# Designing a minibinder for the exodeoxyribonuclease 7 small subunit

The target is the small subunit of exodeoxyribonuclease 7 from Methanosarcinales. Its site is a mostly helical surface of hydrophobic and charged side chains.

Target sequence: MNSDNDKDDINLEDALAELEDITNKIEEGDLSLDESLALFEQGIALTRLCSSKLETARQKIEKLVEDNKTEEMEIE

Starting binder, with 84 residues and three helices: PSIIIKLLKIIERLEPAIGRLLEMLESGGLSKKSLKEVIKEMKEIKKDVKKLQKEFAEGPEDLSEEDKKIVDEVIEEVLAILKN

A model of the two together, with the target as the first chain:
């Protein structure tokens, strides 16, 4: 468990770099089933986390769009 | 157009890119070519977010202080997803 402390801080750029390395290892034929499964699962989890963070950000900005459309009409 | 609309449009570009990456991972269709395409698209989006961040810092539009705070939070969240 001494290597798992930073999983929540992984972002897409780090995940893509790891996936690129995995892809190269798969092409070379050196990747074990356990390694492939672990990295695949990690990639899915990270991507879902990024999708969730983005949806939260989208909701914030969509609310501002609605609020500012009304304000723009009133000003002009 | 306001900075808010520009930021929404950037998010609308980023969501499909993340969706494609997720689909590749879930279907087992990950390839080096497909991954490079996603990486390239993410770099282009990151460039646009940084440009928007600079525009926001130089002369914010007529926004309330609360709205400016929200815009800043959204920009930082998107940059954190893209990691610079």
């Amino acid at each position: 468990m001494n290597s798992d402390n930073d999983k929540d801080d992984i972002n897409l750029e780090d995940a893509l770099a790891e996936l690129e390395d995995i892809t190269n290892k798969i092409e070379e034929g050196d990747l074990s089933l356990d390694e492939s499964l672990a990295l695949f699962e990690q990639g899915i989890a990270l991507t879902r986390l990024c999708s969730s963070k983005l949806e939260t950000a989208r909701q914030k900005i969509e609310k501002l769009v609605e609020d500012n459309k009304t304000e723009e009409m009133e000003i002009e | 157009p306001s900075i808010i609309i520009k930021l929404l449009k950037i998010i609308e570009r980023l969501e499909p890119a993340i969706g494609r990456l997720l689909e590749m991972l879930e279907s087992g269709g990950l390839s080096k070519k497909s991954l490079k395409e996603v990486i390239k698209e993410m770099k282009e989006i990151k460039k646009d977010v940084k440009k928007l961040q600079k525009e926001f810092a130089e002369g914010p539009e007529d926004l309330s202080e609360e709205d400016k705070k929200i815009v800043d939070e959204v920009i930082e969240e998107v940059l954190a997803i893209l990691k610079n």

All structures and binding effects here are computed, not measured. Each step makes substitutions in the reference, the best binder so far, and is judged against it.

## Step 1

Binder Ile18 touches target Leu12, Cys50 and Ser51, Val74 meets target Lys60, and Leu82 grazes target Glu13. Are I18T, V74M and L82P a gain, a loss or a wash?

Prediction: A large loss. No reliable pose emerges to explain it, though proline may disrupt helix 3 and threonine may weaken hydrophobic packing.

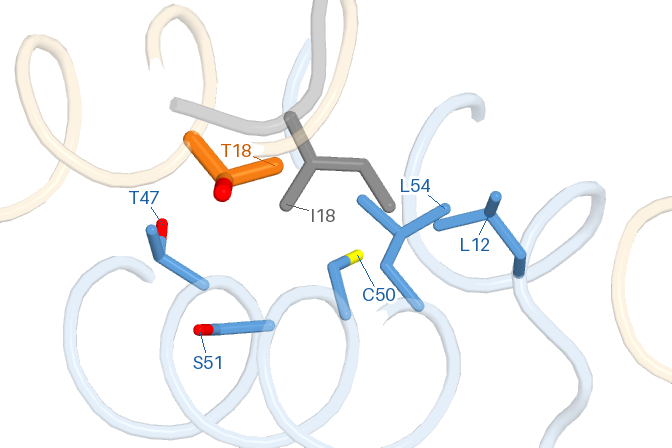
I18T is shown with target Leu12, Cys50 and Ser51 (old side chain gray, new orange, target blue). Only one of the repeated predictions is pictured each time, with dashes for its possible hydrogen bonds; the text follows the consensus of the predictions, so the two can differ.

## Step 2

Binder Leu25 and Leu30 share target Leu19, while Ile81 touches target Leu12, Cys50, Lys53 and Leu54. How do L25Y, L30I and I81Q change binding?

Prediction: They leave it about as is, and the reference stays. Tyr25 hydrogen-bonds to the target backbone at Ala15 and Leu19, and Ile30 adds target Thr23 and Phe40. Gln81 loses target Leu54 and salt bridges vanish elsewhere, perhaps cancelling those gains.

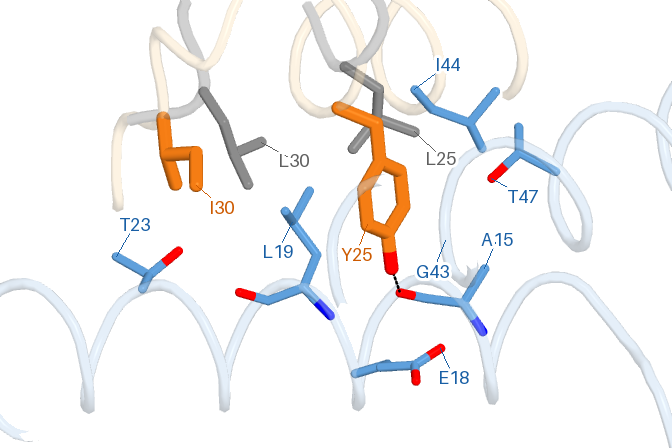
L25Y and L30I appear with target Ala15, Leu19 and Thr23.

## Step 3

Binder Glu15 and Glu73 pair with target Arg58 and Lys60, and Leu25 nestles against target Leu19, Phe40 and Ile44. Do E15N, L25A and E73Y reduce affinity?

Prediction: Yes, affinity seems to decrease. With no trustworthy pose, lost charge pairing and packing are only plausible causes.

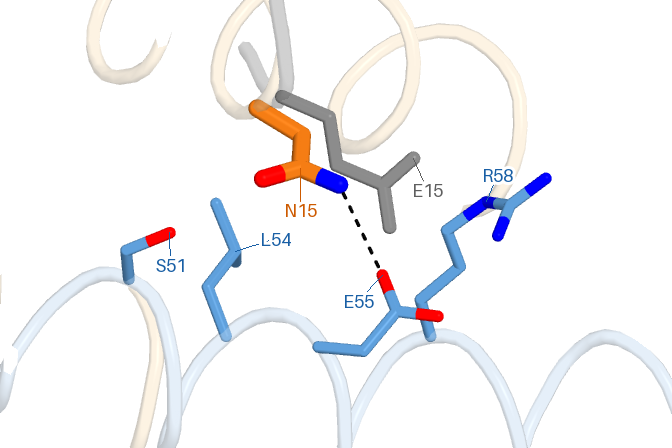
E15N appears with target Leu54 and Arg58.

## Step 4

Binder Val38 touches target Leu16, Val71 skims target Ile61 and Leu64, and Ile81 sits against target Cys50 and Leu54. Do V38M, V71N and I81A improve recognition?

Prediction: No, recognition worsens. The pose is uncertain, but alanine may be too small to replace Ile81.

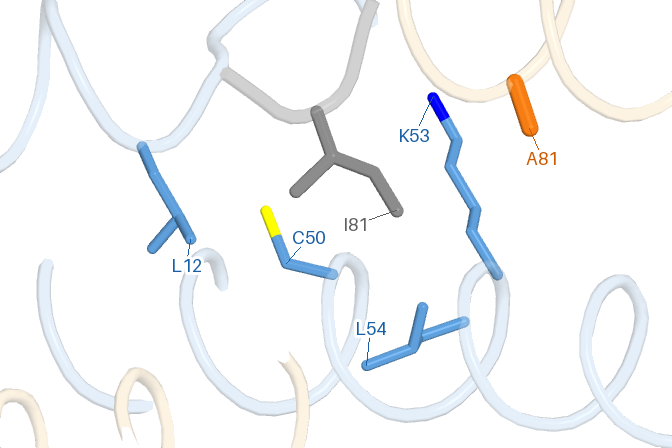
I81A is overlaid on the earlier pose, near target Cys50 and Leu54.

## Step 5

Binder Ser31 grazes target Thr23, Ile39 touches target Leu16, and Ile81 forms a backbone hydrogen bond with target Leu12. S31T, I39R and I81M: gain, loss or wash?

Prediction: A gain, giving a new reference. Arg39 keeps the Leu16 contact and forms salt bridges with target Glu13 and Glu20. Met81 retains the backbone bond, and Thr31 stays peripheral. Matching the acidic patch probably helps, although no substitution is tested alone.

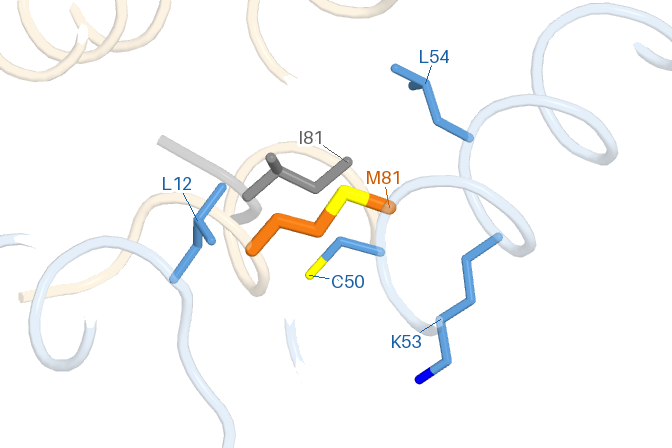
I81M appears with target Leu12, Cys50, Lys53 and Leu54.

## Step 6

Binder Lys32 pairs with target Glu27, Arg39 pairs with target Glu13 and Glu20, and Val78 brushes target Leu54. What do K32D, R39M and V78T do to binding?

Prediction: They erode it severely. No dependable pose results, but stripping positive charge opposite an acidic surface is a likely cause.

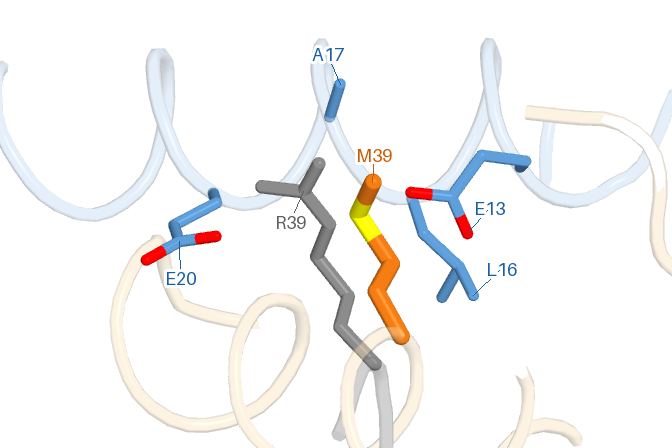
R39M is overlaid on the earlier pose, near target Glu13 and Glu20.

## Step 7

Binder Leu14 touches target Leu54, Arg39 spans target Glu13 and Glu20, and Ile70 meets target Lys60 and Leu64. Do L14F, R39K and I70E lower affinity?

Prediction: No, affinity seems steady, and the reference stands. Phe14 adds target Leu12, while Glu70 loses target Lys60. Lys39 keeps the Glu20 bridge and binder Lys46 takes over Glu13, which may compensate.

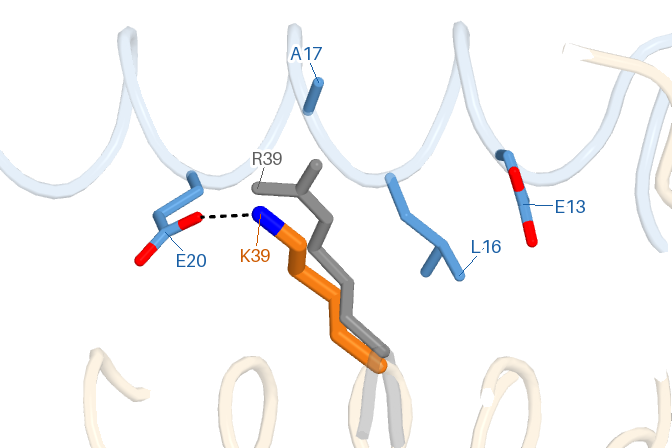
R39K appears with target Glu13, Leu16 and Glu20.

## Step 8

Binder Glu12 has no stable partner, Leu14 touches target Leu54, and Lys36 scarcely reaches target Glu20. Do E12Y, L14F and K36Q confer better recognition?

Prediction: Yes, recognition improves, and all three carry forward. Tyr12 lies against target Arg58 and hydrogen-bonds to target Glu62, Phe14 adds target Leu12, and Gln36 hydrogen-bonds to target Glu20. Since L14F also appears in the neutral step 7, the new hydrogen bonds may make the difference.

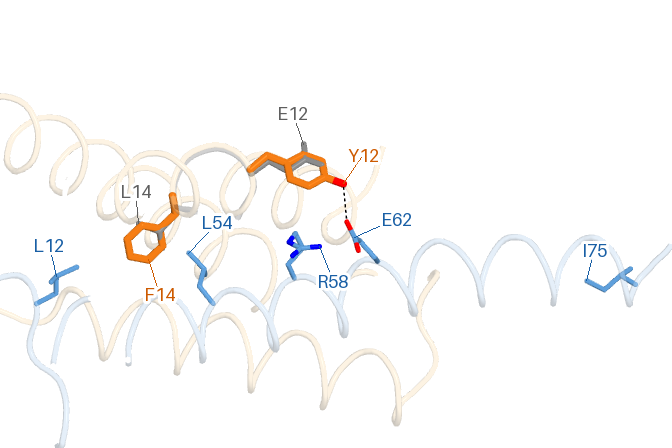
L14F and E12Y appear with target Leu12, Leu54, Arg58 and Glu62.

## Step 9

Binder Phe14 spans target Leu12 and Leu54, Lys32 hydrogen-bonds to target Asn24, and Val38 touches target Leu16. Do F14M, K32E and V38D make a gain, a loss or a wash?

Prediction: A loss. Met14 gives up Leu12, Asp38 hardly reaches Leu16, and Glu32 sits near target Glu20 and Glu27. Charge repulsion and thinner packing could both contribute.

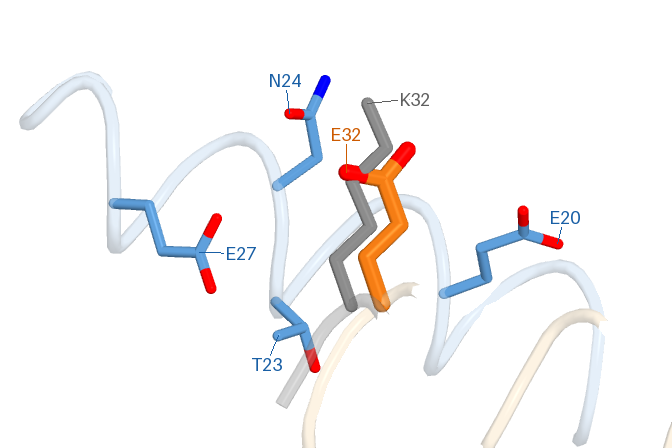
K32E appears with target Glu20, Asn24 and Glu27.

## Step 10

Binder Leu8 touches target Ile61 and Glu62, Phe14 covers target Leu12 and Leu54, and Gln36 hydrogen-bonds to target Glu20. How do L8I, F14Y and Q36N affect binding?

Prediction: They weaken it. Ile8 keeps the same partners, but Tyr14 loses Leu12 and Asn36 loses Glu20. The hydroxyl may suit the nonpolar patch poorly, and asparagine is probably too short.

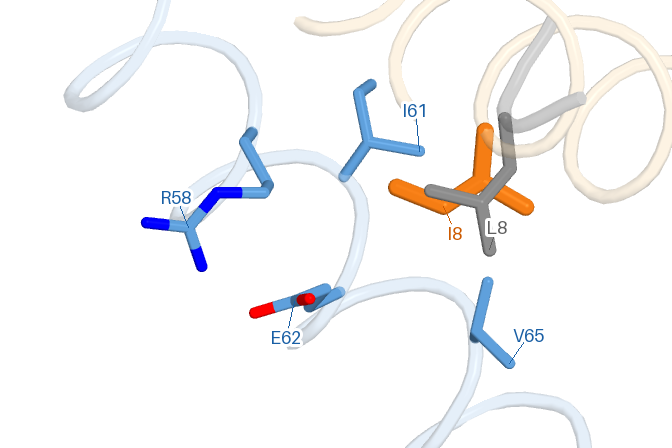
L8I appears with target Ile61 and Glu62.

## Step 11

Binder Pro1 makes no lasting contact, Met42 touches target Leu12, and Lys43 grazes target Glu13. Do P1S, M42F and K43R reduce affinity?

Prediction: No, affinity seems to increase, and this becomes the reference. Phe42 covers target Leu12 and Leu16, Arg43 forms a salt bridge with Glu13, and Ser1 stays free. The broader ring and added charge pair plausibly share the credit.

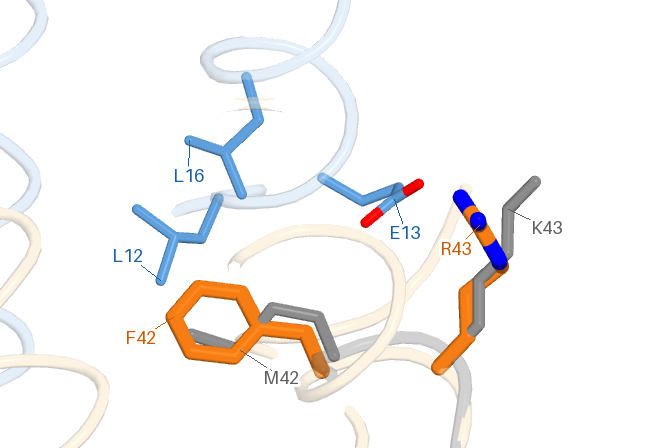
M42F and K43R appear with target Leu12, Glu13 and Leu16.

## Step 12

Binder Glu26 and Arg43 pair with target Arg48 and Glu13, while Lys32 touches target Asn24. Do E26K, K32F and R43L improve recognition?

Prediction: No, recognition worsens. Lys26 faces the like-charged Arg48, Leu43 loses contact, and Phe32 rests on target Glu20. Breaking the salt bridges probably contributes.

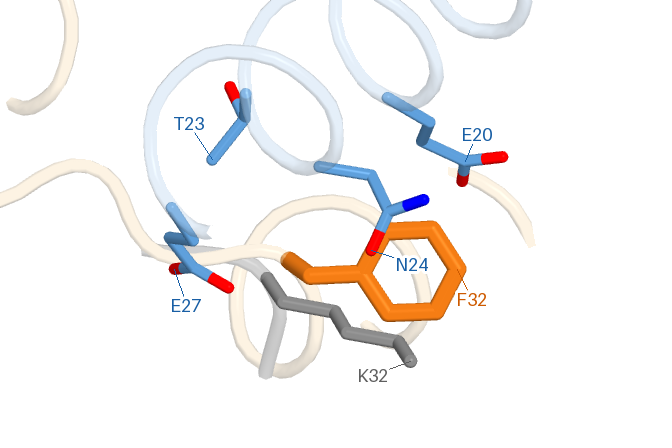
K32F appears with target Glu20 and Asn24.

## Step 13

Binder Leu30 touches target Leu19, Val78 brushes target Leu54, and Lys83 makes a backbone hydrogen bond to target Asn11. L30A, V78L and K83G: gain, loss or wash?

Prediction: A gain, and all three are kept. Each new residue only skims the target. Binder Ile11 picks up target Ala57, but the contacts do not clearly explain the improvement.

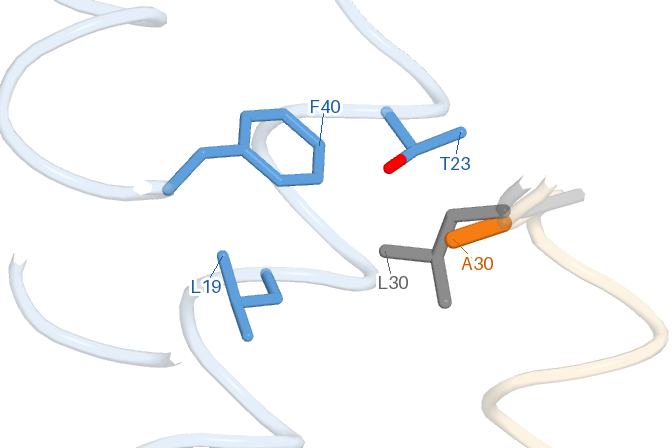
L30A appears with target Leu19, Thr23 and Phe40.

## Step 14

Binder Glu15 and Glu26 pair with target Arg58 and Arg48, and Arg39 with target Glu13 and Glu20. How do E15D, E26P and R39S change binding?

Prediction: They erode it. Asp15 keeps its salt bridge, but Pro26 and Ser39 lose theirs, a likely cost. Proline may also strain helix 1.

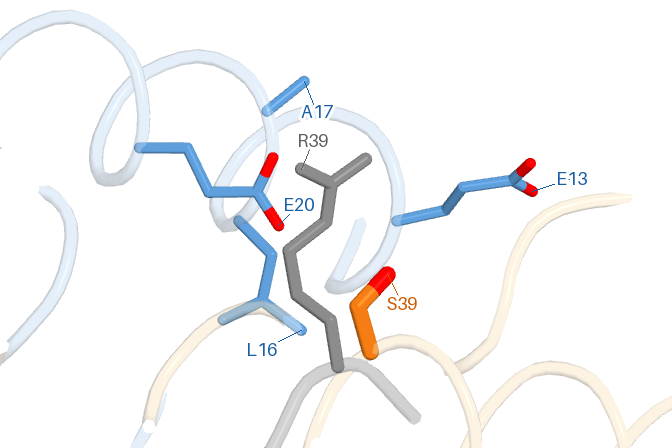
R39S appears with target Glu13, Leu16 and Glu20.

## Step 15

Binder Glu15 pairs with target Arg58, Leu25 touches target Leu19, Phe40 and Ile44, and Arg39 bridges target Glu13 and Glu20. Do E15L, L25V and R39M lower affinity?

Prediction: Yes, affinity seems to fall sharply. Leu15 and Met39 still pack but cannot form salt bridges, and Val25 retains only Ile44. Nonpolar contact apparently cannot replace the charge pairs.

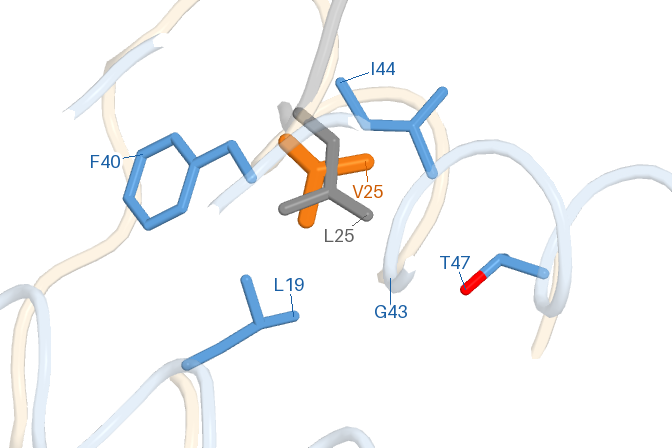
L25V appears with target Leu19, Phe40 and Ile44.

## Step 16

Binder Ile5 touches target Val65 and Met73, Tyr12 engages target Arg58 and Glu62, and Leu25 meets target Leu19, Phe40 and Ile44. Do I5Y, Y12D and L25V confer better recognition?

Prediction: No, recognition worsens. Tyr5 loses Met73, and Asp12 pairs with Arg58 but drops the Glu62 hydrogen bond. Val25 keeps its partners this time, so the cost may lie at positions 5 and 12.

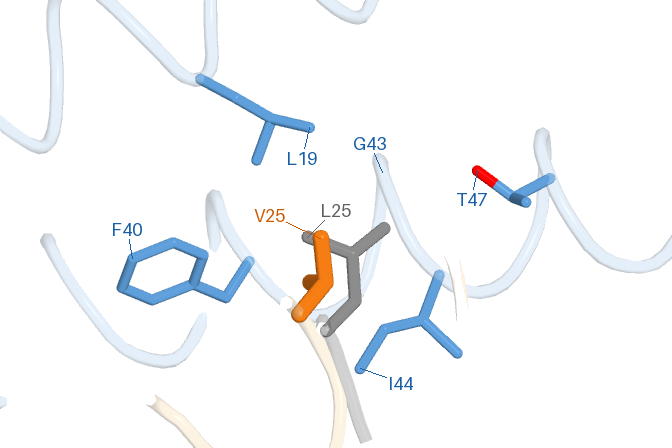
L25V is shown among target Leu19, Phe40, Ile44 and Thr47.

## What the target wants

The best design comes from step 13 and is predicted to bind far better than the start, with a confidently modelled interface. It combines the substitutions of steps 5, 8, 11 and 13.

Final sequence: SSIIIKLLKIIYRFEPAIGRLLEMLESGGATKKSLQEVRKEFREIKKDVKKLQKEFAEGPEDLSEEDKKIVDEVIEELLAMLGN

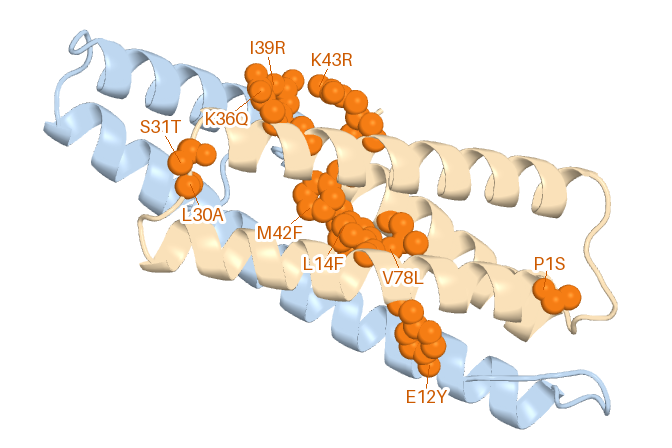
The final complex shows the target in pale blue, the binder in pale orange and the changed side chains as orange spheres.

The predictions favor a long hydrophobic face on binder helix 1. Ile4, Leu7, Leu8 and Ile11 cover the region around target Ile61 and Val65, and Ile18, Leu21, Leu22 and Leu25 extend that face toward target Phe40. Binder Phe14 and Phe42 both meet target Leu12, whose backbone bonds to binder Met81.

Around this core, they favor complementary polar groups: binder Arg39 and Arg43 at the acidic patch of target Glu13 and Glu20, and binder Glu15 and Glu26 opposite target Arg58 and Arg48. Binder Tyr12 and Gln36 have the reach to add hydrogen bonds.

They disfavor acids at binder position 32, positive charge at 26, removing the charge at 39, small side chains at 25 or 81, and proline within helices. Because the substitutions come in groups, each of these preferences remains an inference.